The target was the hydrolase TatD from Bacteroidales.

Target sequence: MTQYLRTGPQTMFFFNSTKDVNAHCHDRSAKLVTLDLSEYNDCKLEREDQQFMVGLHPWNTVDDEMYDTFDILSTAITDPRVVGIGEVGIDPLHGASVERQEQLLRYQLRVANEARLPVMFHIVRRYDILIKLFKELKPVASWAVHGFRSSPEVASQLADLGIYMSIGLKFNPETLKAIPRNLILLETDELPDSAIRDVITAVAQVRGRSRRVVSRVARENLRRFLNSGQKSL

Starting nanobody binder, numbered sequentially like the target: QVKLQESGGGLVQPGESLTLSCAVSVRITNSMALGWYRQAPGKQREMVASIIYFDYIKYLDSVKGRFTVSRDNTKNTVKLQMNSLKPEDTAIYYCNARILLRGSDTEYWGQGTQVTVSS

Structure prediction before any mutation:
Amino acid sequence: MTQYLRTGPQTMFFFNSTKDVNAHCHDRSAKLVTLDLSEYNDCKLEREDQQFMVGLHPWNTVDDEMYDTFDILSTAITDPRVVGIGEVGIDPLHGASVERQEQLLRYQLRVANEARLPVMFHIVRRYDILIKLFKELKPVASWAVHGFRSSPEVASQLADLGIYMSIGLKFNPETLKAIPRNLILLETDELPDSAIRDVITAVAQVRGRSRRVVSRVARENLRRFLNSGQKSL
Amino acid sequence: QVKLQESGGGLVQPGESLTLSCAVSVRITNSMALGWYRQAPGKQREMVASIIYFDYIKYLDSVKGRFTVSRDNTKNTVKLQMNSLKPEDTAIYYCNARILLRGSDTEYWGQGTQVTVSS
Repeated sequence: MTQYLRTGPQTMFFFNSTKDVNAHCHDRSAKLVTLDLSEYNDCKLEREDQQFMVGLHPWNTVDDEMYDTFDILSTAITDPRVVGIGEVGIDPLHGASVERQEQLLRYQLRVANEARLPVMFHIVRRYDILIKLFKELKPVASWAVHGFRSSPEVASQLADLGIYMSIGLKFNPETLKAIPRNLILLETDELPDSAIRDVITAVAQVRGRSRRVVSRVARENLRRFLNSGQKSL
Repeated sequence: QVKLQESGGGLVQPGESLTLSCAVSVRITNSMALGWYRQAPGKQREMVASIIYFDYIKYLDSVKGRFTVSRDNTKNTVKLQMNSLKPEDTAIYYCNARILLRGSDTEYWGQGTQVTVSS
């Protein structure tokens, strides 16, 4: 085929663009914003061009009654601007017990599979639980771990499952070198969205690539991650 | 267009039981929120019981322990078992369905069935 049949925008002109690179950000002015379920109703109408990741963060798992919280989730997944489930996961240092966190996580992962949405995880120390759940649940869309700073060995285990790893300013350089290029996402997390330029620069230095290549690859990876649950024609 | 048809209402004495049933005209999926609401004369419609997605259920406080909501996806029905009925449970009971699909948030109501508990 000598001609592209694409109907989307002309993306090949984004040589130094930071547009659509930031995969995990709490800055409410960003194009893609990560919101806890308690925040969703406040933020969903701020801009028509925004997209959201929504979920119950493991730190917010201490309540016994979850109907109202998960009713918000049920409504949020009907919003076409909600493009993924996150931030969800396991943190033994905060929130309810790990057992309770896993129970609430499993519910949200089932919702993600029914809605065919990708998932962004908060994981502290318990990558064994993430790997177990991936193998058990066989998700229909991609998973990613935000703020990845673990070892090259853990990175290899996640890469073998096709799990994306999201890199902020605090990363292990040896681990970053070990992550396959097609599984790298970039993020600012608690920093302003504009700090994504600093993340691009730091990753470019460590991987020995131009900022343009890092930005283009990250943008392509994020697009693939966010669209991973879409059914083929 | 989803149609909901309630049945099982009637006149009963205090302490008796009724089972309400709601037939749903489309296949019930796990992406549906299903429930029961009621409206007494002169009062606003209130949620009695709701099931969201898989297993999370909420009851009106005054009916907890007496009423049980369930769904049967193979029979395309949602039911409300009402035990230990009291005069204050007298109302028109409505079946409700919310279709939770990407790009849609559509809500449907049945016509209602009268439940009367004699005073």

All structures and binding outcomes here were computed, and none was tested by experiment.

## Candidate 1

I'd call threonine 29 to leucine, tyrosine 56 to phenylalanine and leucine 101 to threonine, together, a big winner for predicted binding. In the binder's CDR2 loop, Phe56 kept the tyrosine's packing against target Met66, Tyr67, Phe70 and Tyr107, suggesting that this largely hydrophobic patch needed no hydroxyl. Position 29 still made no lasting contact, and 101 still only grazed target Thr78.

Elsewhere, binder Tyr53 and Arg98 gained hydrogen bonds to target Glu114 and Thr75, respectively, and binder Phe54 reached target Phe70. No edit could be credited alone, and all three were carried forward.

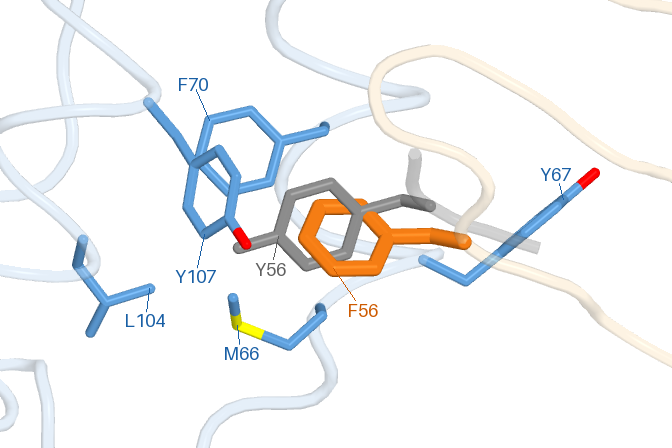
Tyrosine 56 to phenylalanine, with the old side chain gray, the new one orange, and target residues including Met66, Phe70 and Tyr107 blue. Throughout, dashed lines are the polar contacts of just the one model drawn; some don't hold up in repeat predictions, and the text doesn't count them.

## Candidate 2

Once aspartate 105 to asparagine was made in CDR3, the predicted interaction stayed about level with the best design so far. Both side chains rested against target Thr78, so the charge seemed unimportant. The newly gained contacts of binder Phe54 and Arg98 disappeared at little apparent cost. The edit was not kept.

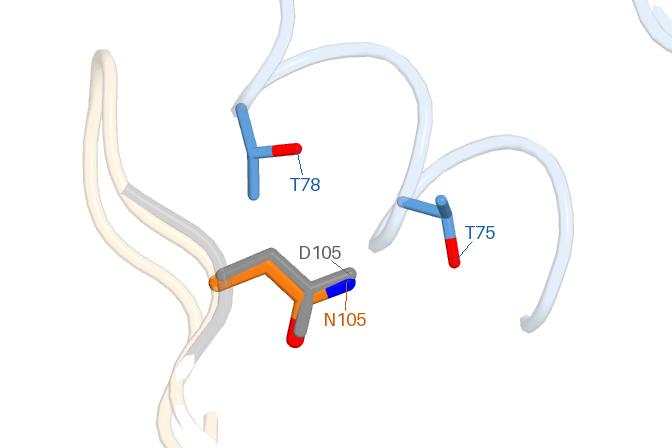
Aspartate 105 to asparagine, near target Thr75 and Thr78.

## Candidate 3

Combining isoleucine 52 to valine, tyrosine 53 to glycine and threonine 106 to serine greatly reduced predicted affinity. No reliable complex emerged. Binder Ile52 had packed against target Tyr67, Phe70 and Asp71, while binder Tyr53 had touched target Ser74, Val111 and Glu114. Shrinking both neighbors at once may have removed too much packing. Position 106 had made no stable contact.

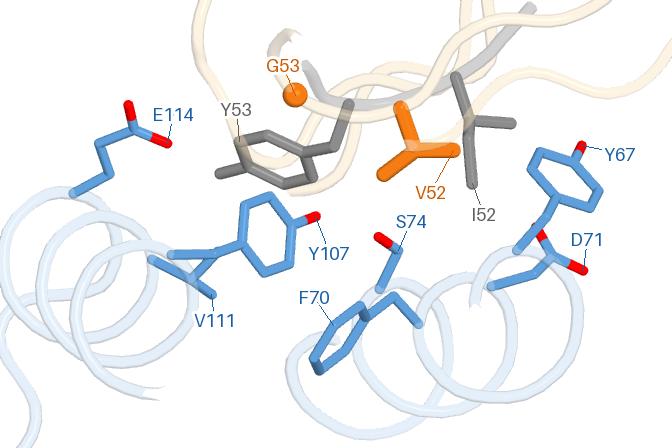
Isoleucine 52 to valine and tyrosine 53 to glycine, with target Tyr67, Phe70 and Glu114.

## Candidate 4

Serine 50 to glycine and isoleucine 57 to glycine in the binder severely weakened predicted binding. Binder Ser50 had packed against and hydrogen-bonded to target Tyr67, which binder Ile57 only brushed. Glycine cannot supply that side-chain bond, and the pair may have loosened CDR2, though the placement was too uncertain to tell.

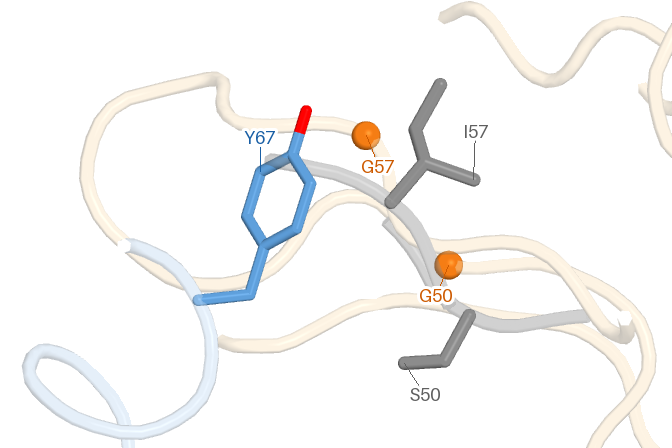
Serine 50 and isoleucine 57 each changed to glycine, beside target Tyr67.

## Candidate 5

With isoleucine 52 to leucine, tyrosine 53 to aspartate and phenylalanine 56 to tryptophan, predicted affinity fell sharply. The binder had no dependable docked position. These edits reshaped both residues lying against target Tyr67 and Phe70 and put a negative charge where binder Tyr53 had bonded to the acidic target Glu114. Poor fit or repulsion could have contributed.

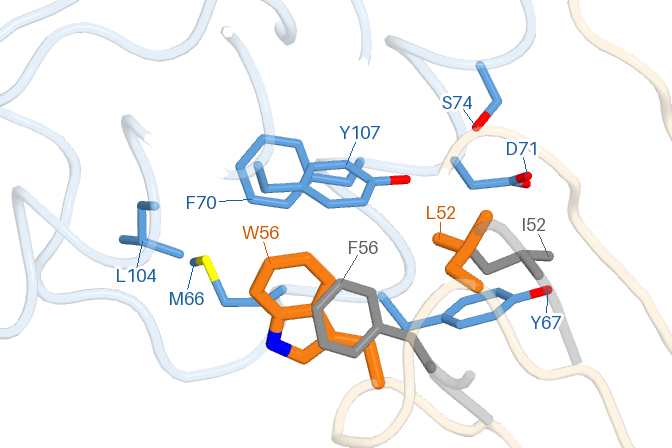
Phenylalanine 56 to tryptophan and isoleucine 52 to leucine, with target Met66, Tyr67 and Phe70.

## Candidate 6

Isoleucine 52 to leucine, phenylalanine 54 to tyrosine and aspartate 105 to valine yielded a much looser predicted binder. Its orientation was unresolved. Binder Phe54 had lain against target Phe70, Tyr107, Arg110 and Val111, where a hydroxyl might have fitted poorly. Every replacement of binder Ile52 had now accompanied a large loss, hinting that its branching mattered, though it was never edited alone.

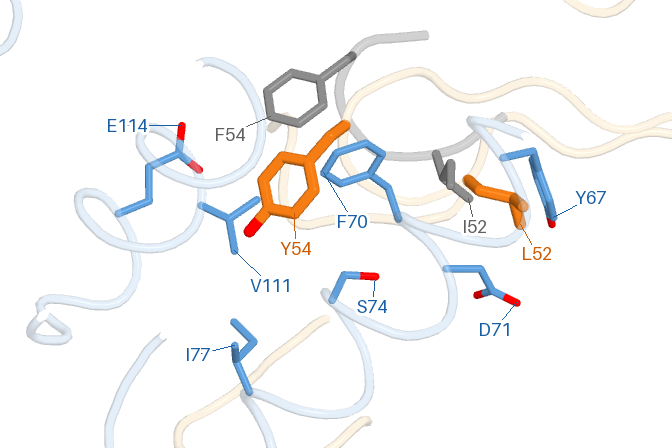
Phenylalanine 54 to tyrosine and isoleucine 52 to leucine, with target Phe70, Val111 and Glu114.

## Candidate 7

I'd call serine 50 to asparagine, phenylalanine 56 to asparagine and serine 104 to glycine a heavy loser for predicted binding. No credible arrangement was found. A small polar amide probably could not replace binder Phe56 against the target's hydrophobic patch, and Asn50 may have been too long to copy the serine's bond to target Tyr67. Binder Ser104 had hardly met the target.

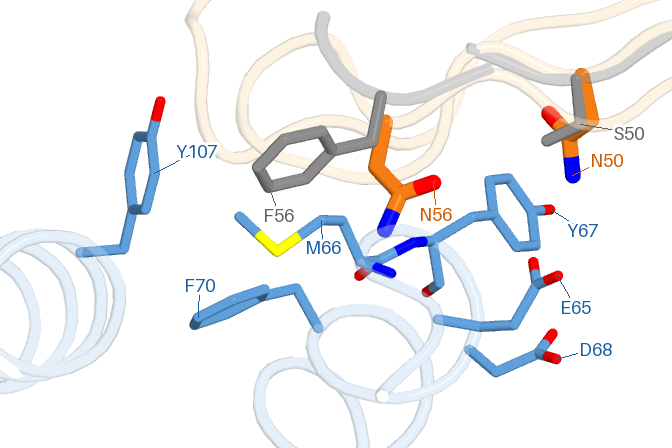
Phenylalanine 56 and serine 50 each changed to asparagine, with target Met66, Tyr67 and Phe70.

## Candidate 8

Once serine 31 to alanine, phenylalanine 54 to asparagine and serine 104 to alanine were made, the predicted interaction was badly undermined. The complex was left ill-defined. Neither serine had contributed much contact, so the likeliest cause was losing the binder ring that lay against target Phe70, Tyr107, Arg110 and Val111.

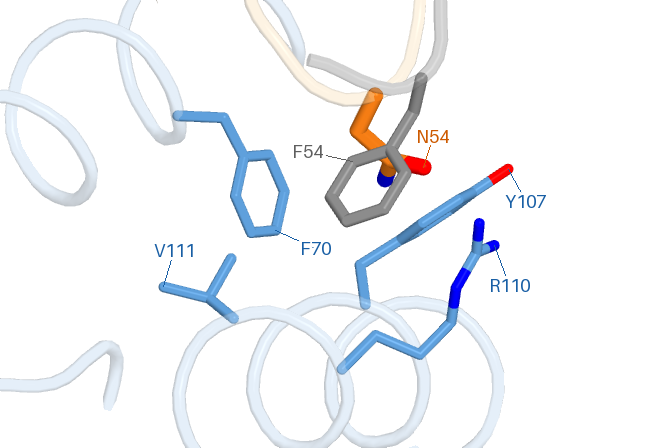
Phenylalanine 54 to asparagine, with target Phe70, Tyr107, Arg110 and Val111.

## Candidate 9

Alanine 33 to isoleucine, in CDR1, enhanced predicted affinity. The alanine had made no consistent contact, whereas isoleucine reached target Ser74, plausibly filling a gap against that helix.

The surrounding contacts shifted too. Binder Leu29 now packed against target Glu114, and binder Asn30 gained packing with target Arg110 and a backbone hydrogen bond with Glu114. Binder Tyr53 lost its bond to Glu114, and binder Phe54 left target Phe70 and Tyr107. This single edit, which apparently drew CDR1 into the interface, was carried forward.

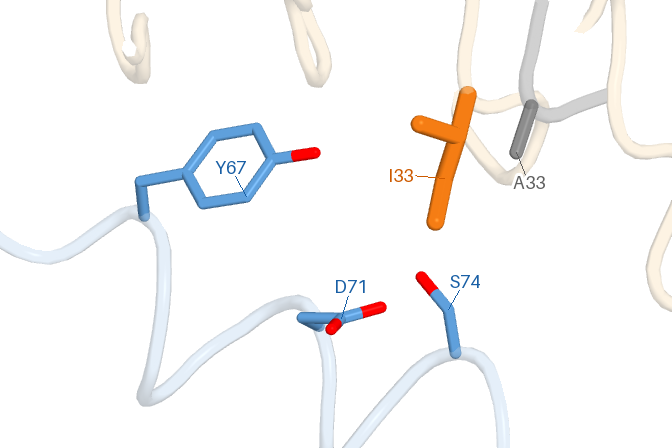
Alanine 33 to isoleucine, with target Tyr67, Asp71 and Ser74.

## Candidate 10

Tyrosine 53 to glycine and aspartate 55 to glutamate in the binder strengthened predicted binding. Glu55 kept the aspartate's hydrogen bond to target Gln103. Binder Tyr53 had by now been packing against target Tyr107 and Arg110 and bonding to the latter, while glycine only skimmed Tyr107.

Binder Asn30 took over, gaining packing and a backbone hydrogen bond with Tyr107 and a hydrogen bond to Arg110. Removing the ring may have made room for it. The same glycine had been part of candidate 3, so its value may have depended on Ile52 staying or CDR1 being engaged. Both edits were carried forward.

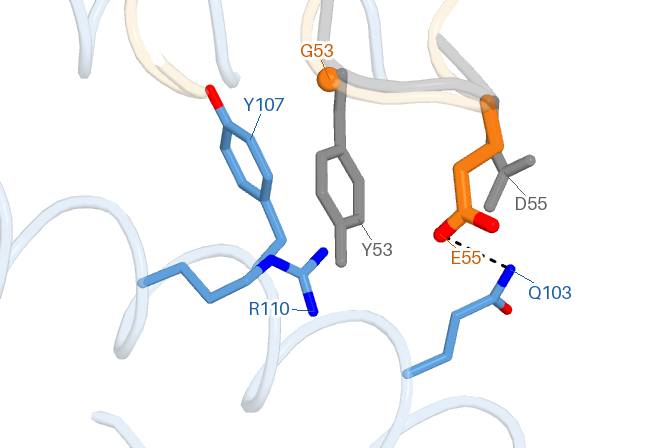
Tyrosine 53 to glycine and aspartate 55 to glutamate, with target Gln103, Tyr107 and Arg110.

## Candidate 11

With isoleucine 33 to methionine, phenylalanine 56 to leucine and threonine 101 to isoleucine, predicted affinity dropped steeply. No trustworthy pose remained. Binder Phe56 had been nestled among target Met66, Phe70, Leu104 and Tyr107, where leucine would offer no flat aromatic face. Flexible methionine may also have fitted target Asp71 and Ser74 less well than isoleucine. Position 101 had been peripheral.

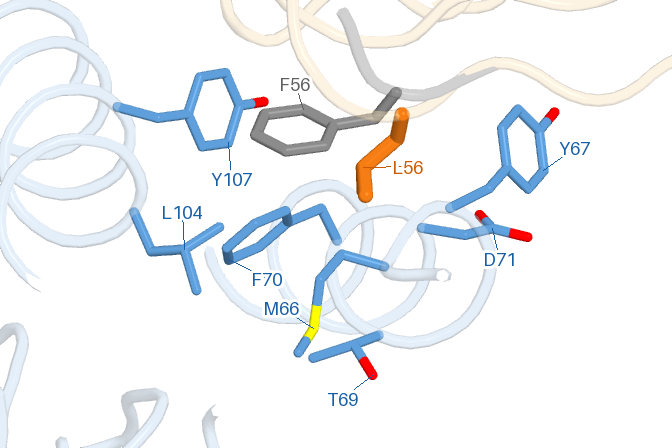
Phenylalanine 56 to leucine, with target Met66, Phe70, Leu104 and Tyr107.

## Candidate 12

Leucine 29 to isoleucine, phenylalanine 56 to glycine and aspartate 105 to tryptophan yielded a far weaker predicted binder. It could not be placed reliably. Stripping the side chain from binder position 56 probably left the hydrophobic patch uncovered. The other edits affected packing against target Glu114 and a marginal contact with target Thr78.

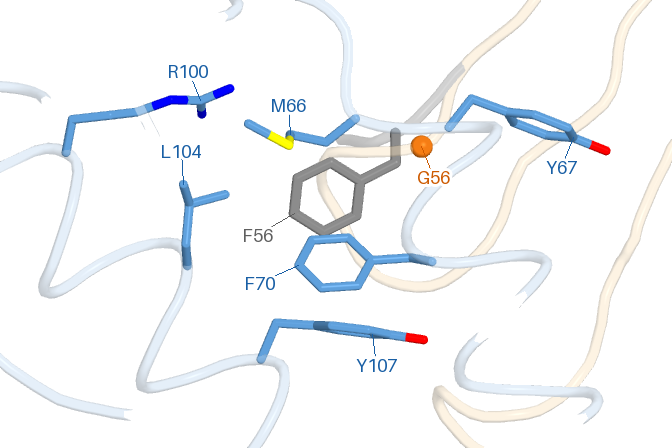
Phenylalanine 56 to glycine, with target Met66, Phe70, Leu104 and Tyr107.

## Candidate 13

I'd call serine 31 to histidine, lysine 58 to leucine and leucine 100 to phenylalanine a major setback for predicted binding. The docking was uncertain. Leucine could not keep binder Lys58's salt bridge to target Asp68. Histidine may have crowded a spot where binder Ser31 touched target Val111 and made backbone hydrogen bonds with target Ser74 and Glu114. Binder Leu100 had rested on target Ser74 and Thr78.

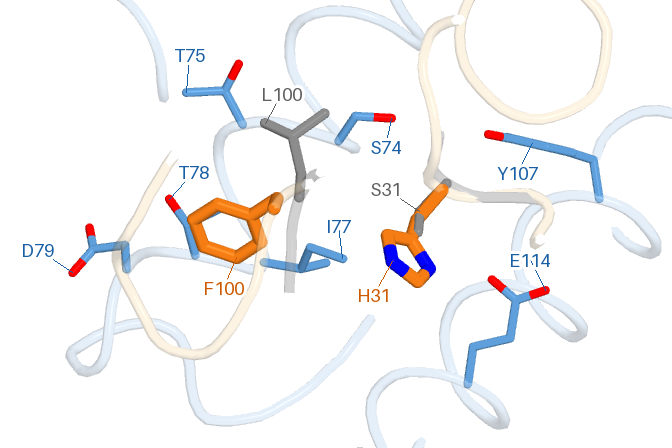
Leucine 100 to phenylalanine and serine 31 to histidine, with target Ser74, Thr78 and Glu114.

## Candidate 14

Once isoleucine 51 to arginine and phenylalanine 56 to tryptophan were made, the predicted interaction deteriorated greatly. No convincing complex formed. Tryptophan may have been too bulky for the space between target Met66, Phe70, Leu104 and Tyr107. Binder Ile51 had scarcely touched target Tyr67, but a charge there could have disturbed the nanobody's own packing.

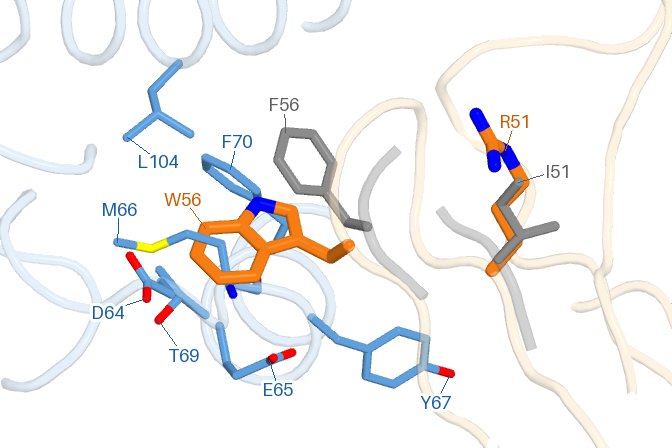
Phenylalanine 56 to tryptophan and isoleucine 51 to arginine, with target Met66, Tyr67 and Phe70.

## Candidate 15

The variant with isoleucine 51 to leucine, phenylalanine 56 to leucine and aspartate 105 to glutamate had much lower predicted affinity. Its pose was again unclear. The edits at binder positions 51 and 105 were conservative and involved only glancing contacts, which pointed to the missing ring at 56.

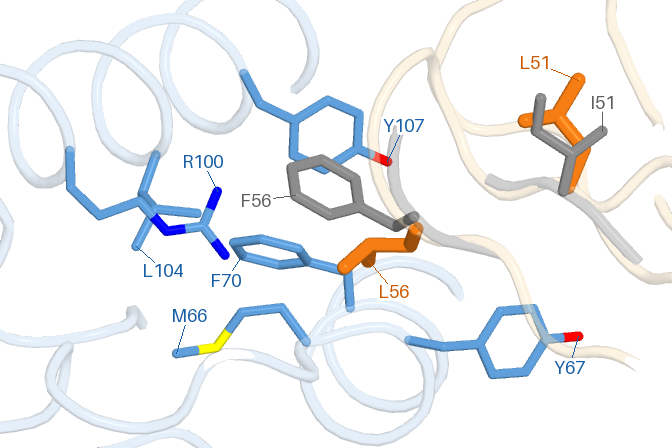
Phenylalanine 56 and isoleucine 51 each changed to leucine, with target Phe70, Leu104 and Tyr107.

## Candidate 16

Leucine 100 to phenylalanine in the binder left predicted binding about as it was. The ring kept target Ser74 and Thr78 and added Thr75 and Ile77. Perhaps offsetting this, binder Asn30 lost its bond to target Arg110, binder Ile33 left target Ser74, and binder Arg102 left target Leu117. The edit was not kept, but the result suggested that candidate 13 had suffered mainly from its other edits.

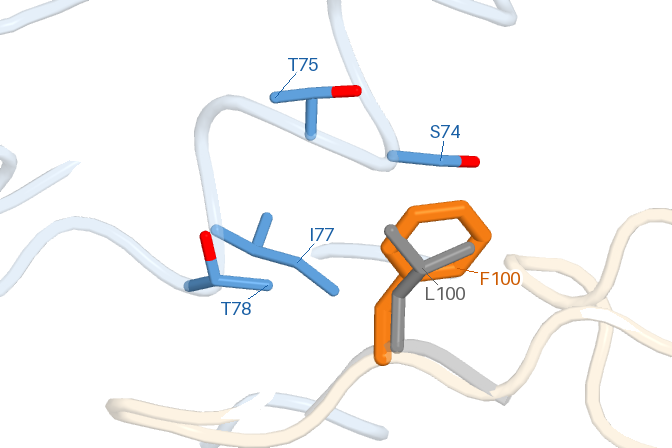
Leucine 100 to phenylalanine, with target Ser74, Thr75, Ile77 and Thr78.

## Candidate 17

With serine 50 to tryptophan and phenylalanine 56 to leucine, predicted affinity went far down. The binder had no secure placement. Tryptophan probably crowded target Tyr67, the serine's hydrogen-bond partner, while leucine again removed the ring from the hydrophobic patch.

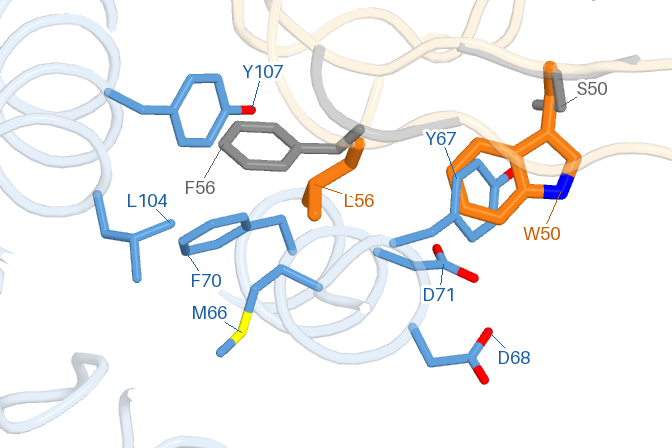
Phenylalanine 56 to leucine and serine 50 to tryptophan, with target Tyr67, Phe70 and Tyr107.

## What the predictions favored

Candidate 10 was the best overall, with a confidently modelled interface and far better predicted binding than the start. It carried Leu29, Ile33, Gly53, Glu55, Phe56 and Thr101.

Final sequence: QVKLQESGGGLVQPGESLTLSCAVSVRILNSMILGWYRQAPGKQREMVASIIGFEFIKYLDSVKGRFTVSRDNTKNTVKLQMNSLKPEDTAIYYCNARILTRGSDTEYWGQGTQVTVSS

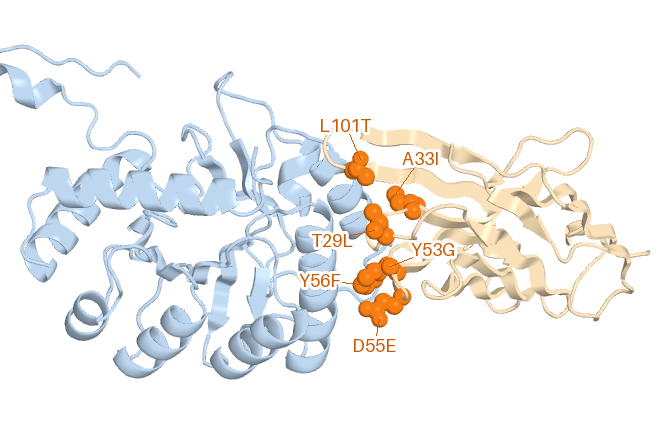
The final complex, with the target pale blue, the binder pale orange and side chains that differ from the start as orange spheres.

The predictions favored phenylalanine at binder position 56 against target Met66, Phe70, Leu104 and Tyr107, with isoleucine at 52 and a small hydrogen-bonding serine at 50 against target Tyr67. In CDR1, they favored isoleucine at 33 against target Asp71 and Ser74, with Asn30 and Ser31 bonding to the nearby helices. Once that loop was engaged, glycine suited position 53, alongside Glu55 bonding to target Gln103.

Binder Lys58 and Arg98 supplied positive charges for target Asp68 and Asp71. In CDR3, Arg102 bonded to the target backbone at Ile77, Asp79 and Val82, and Gly103 to that of Thr78, while position 100 accepted leucine or phenylalanine.

The predictions disfavored nonaromatic residues or tryptophan at binder position 56, and every replacement tried at 50, 52 or 54. Those edits always came with others, so each warning remained an inference.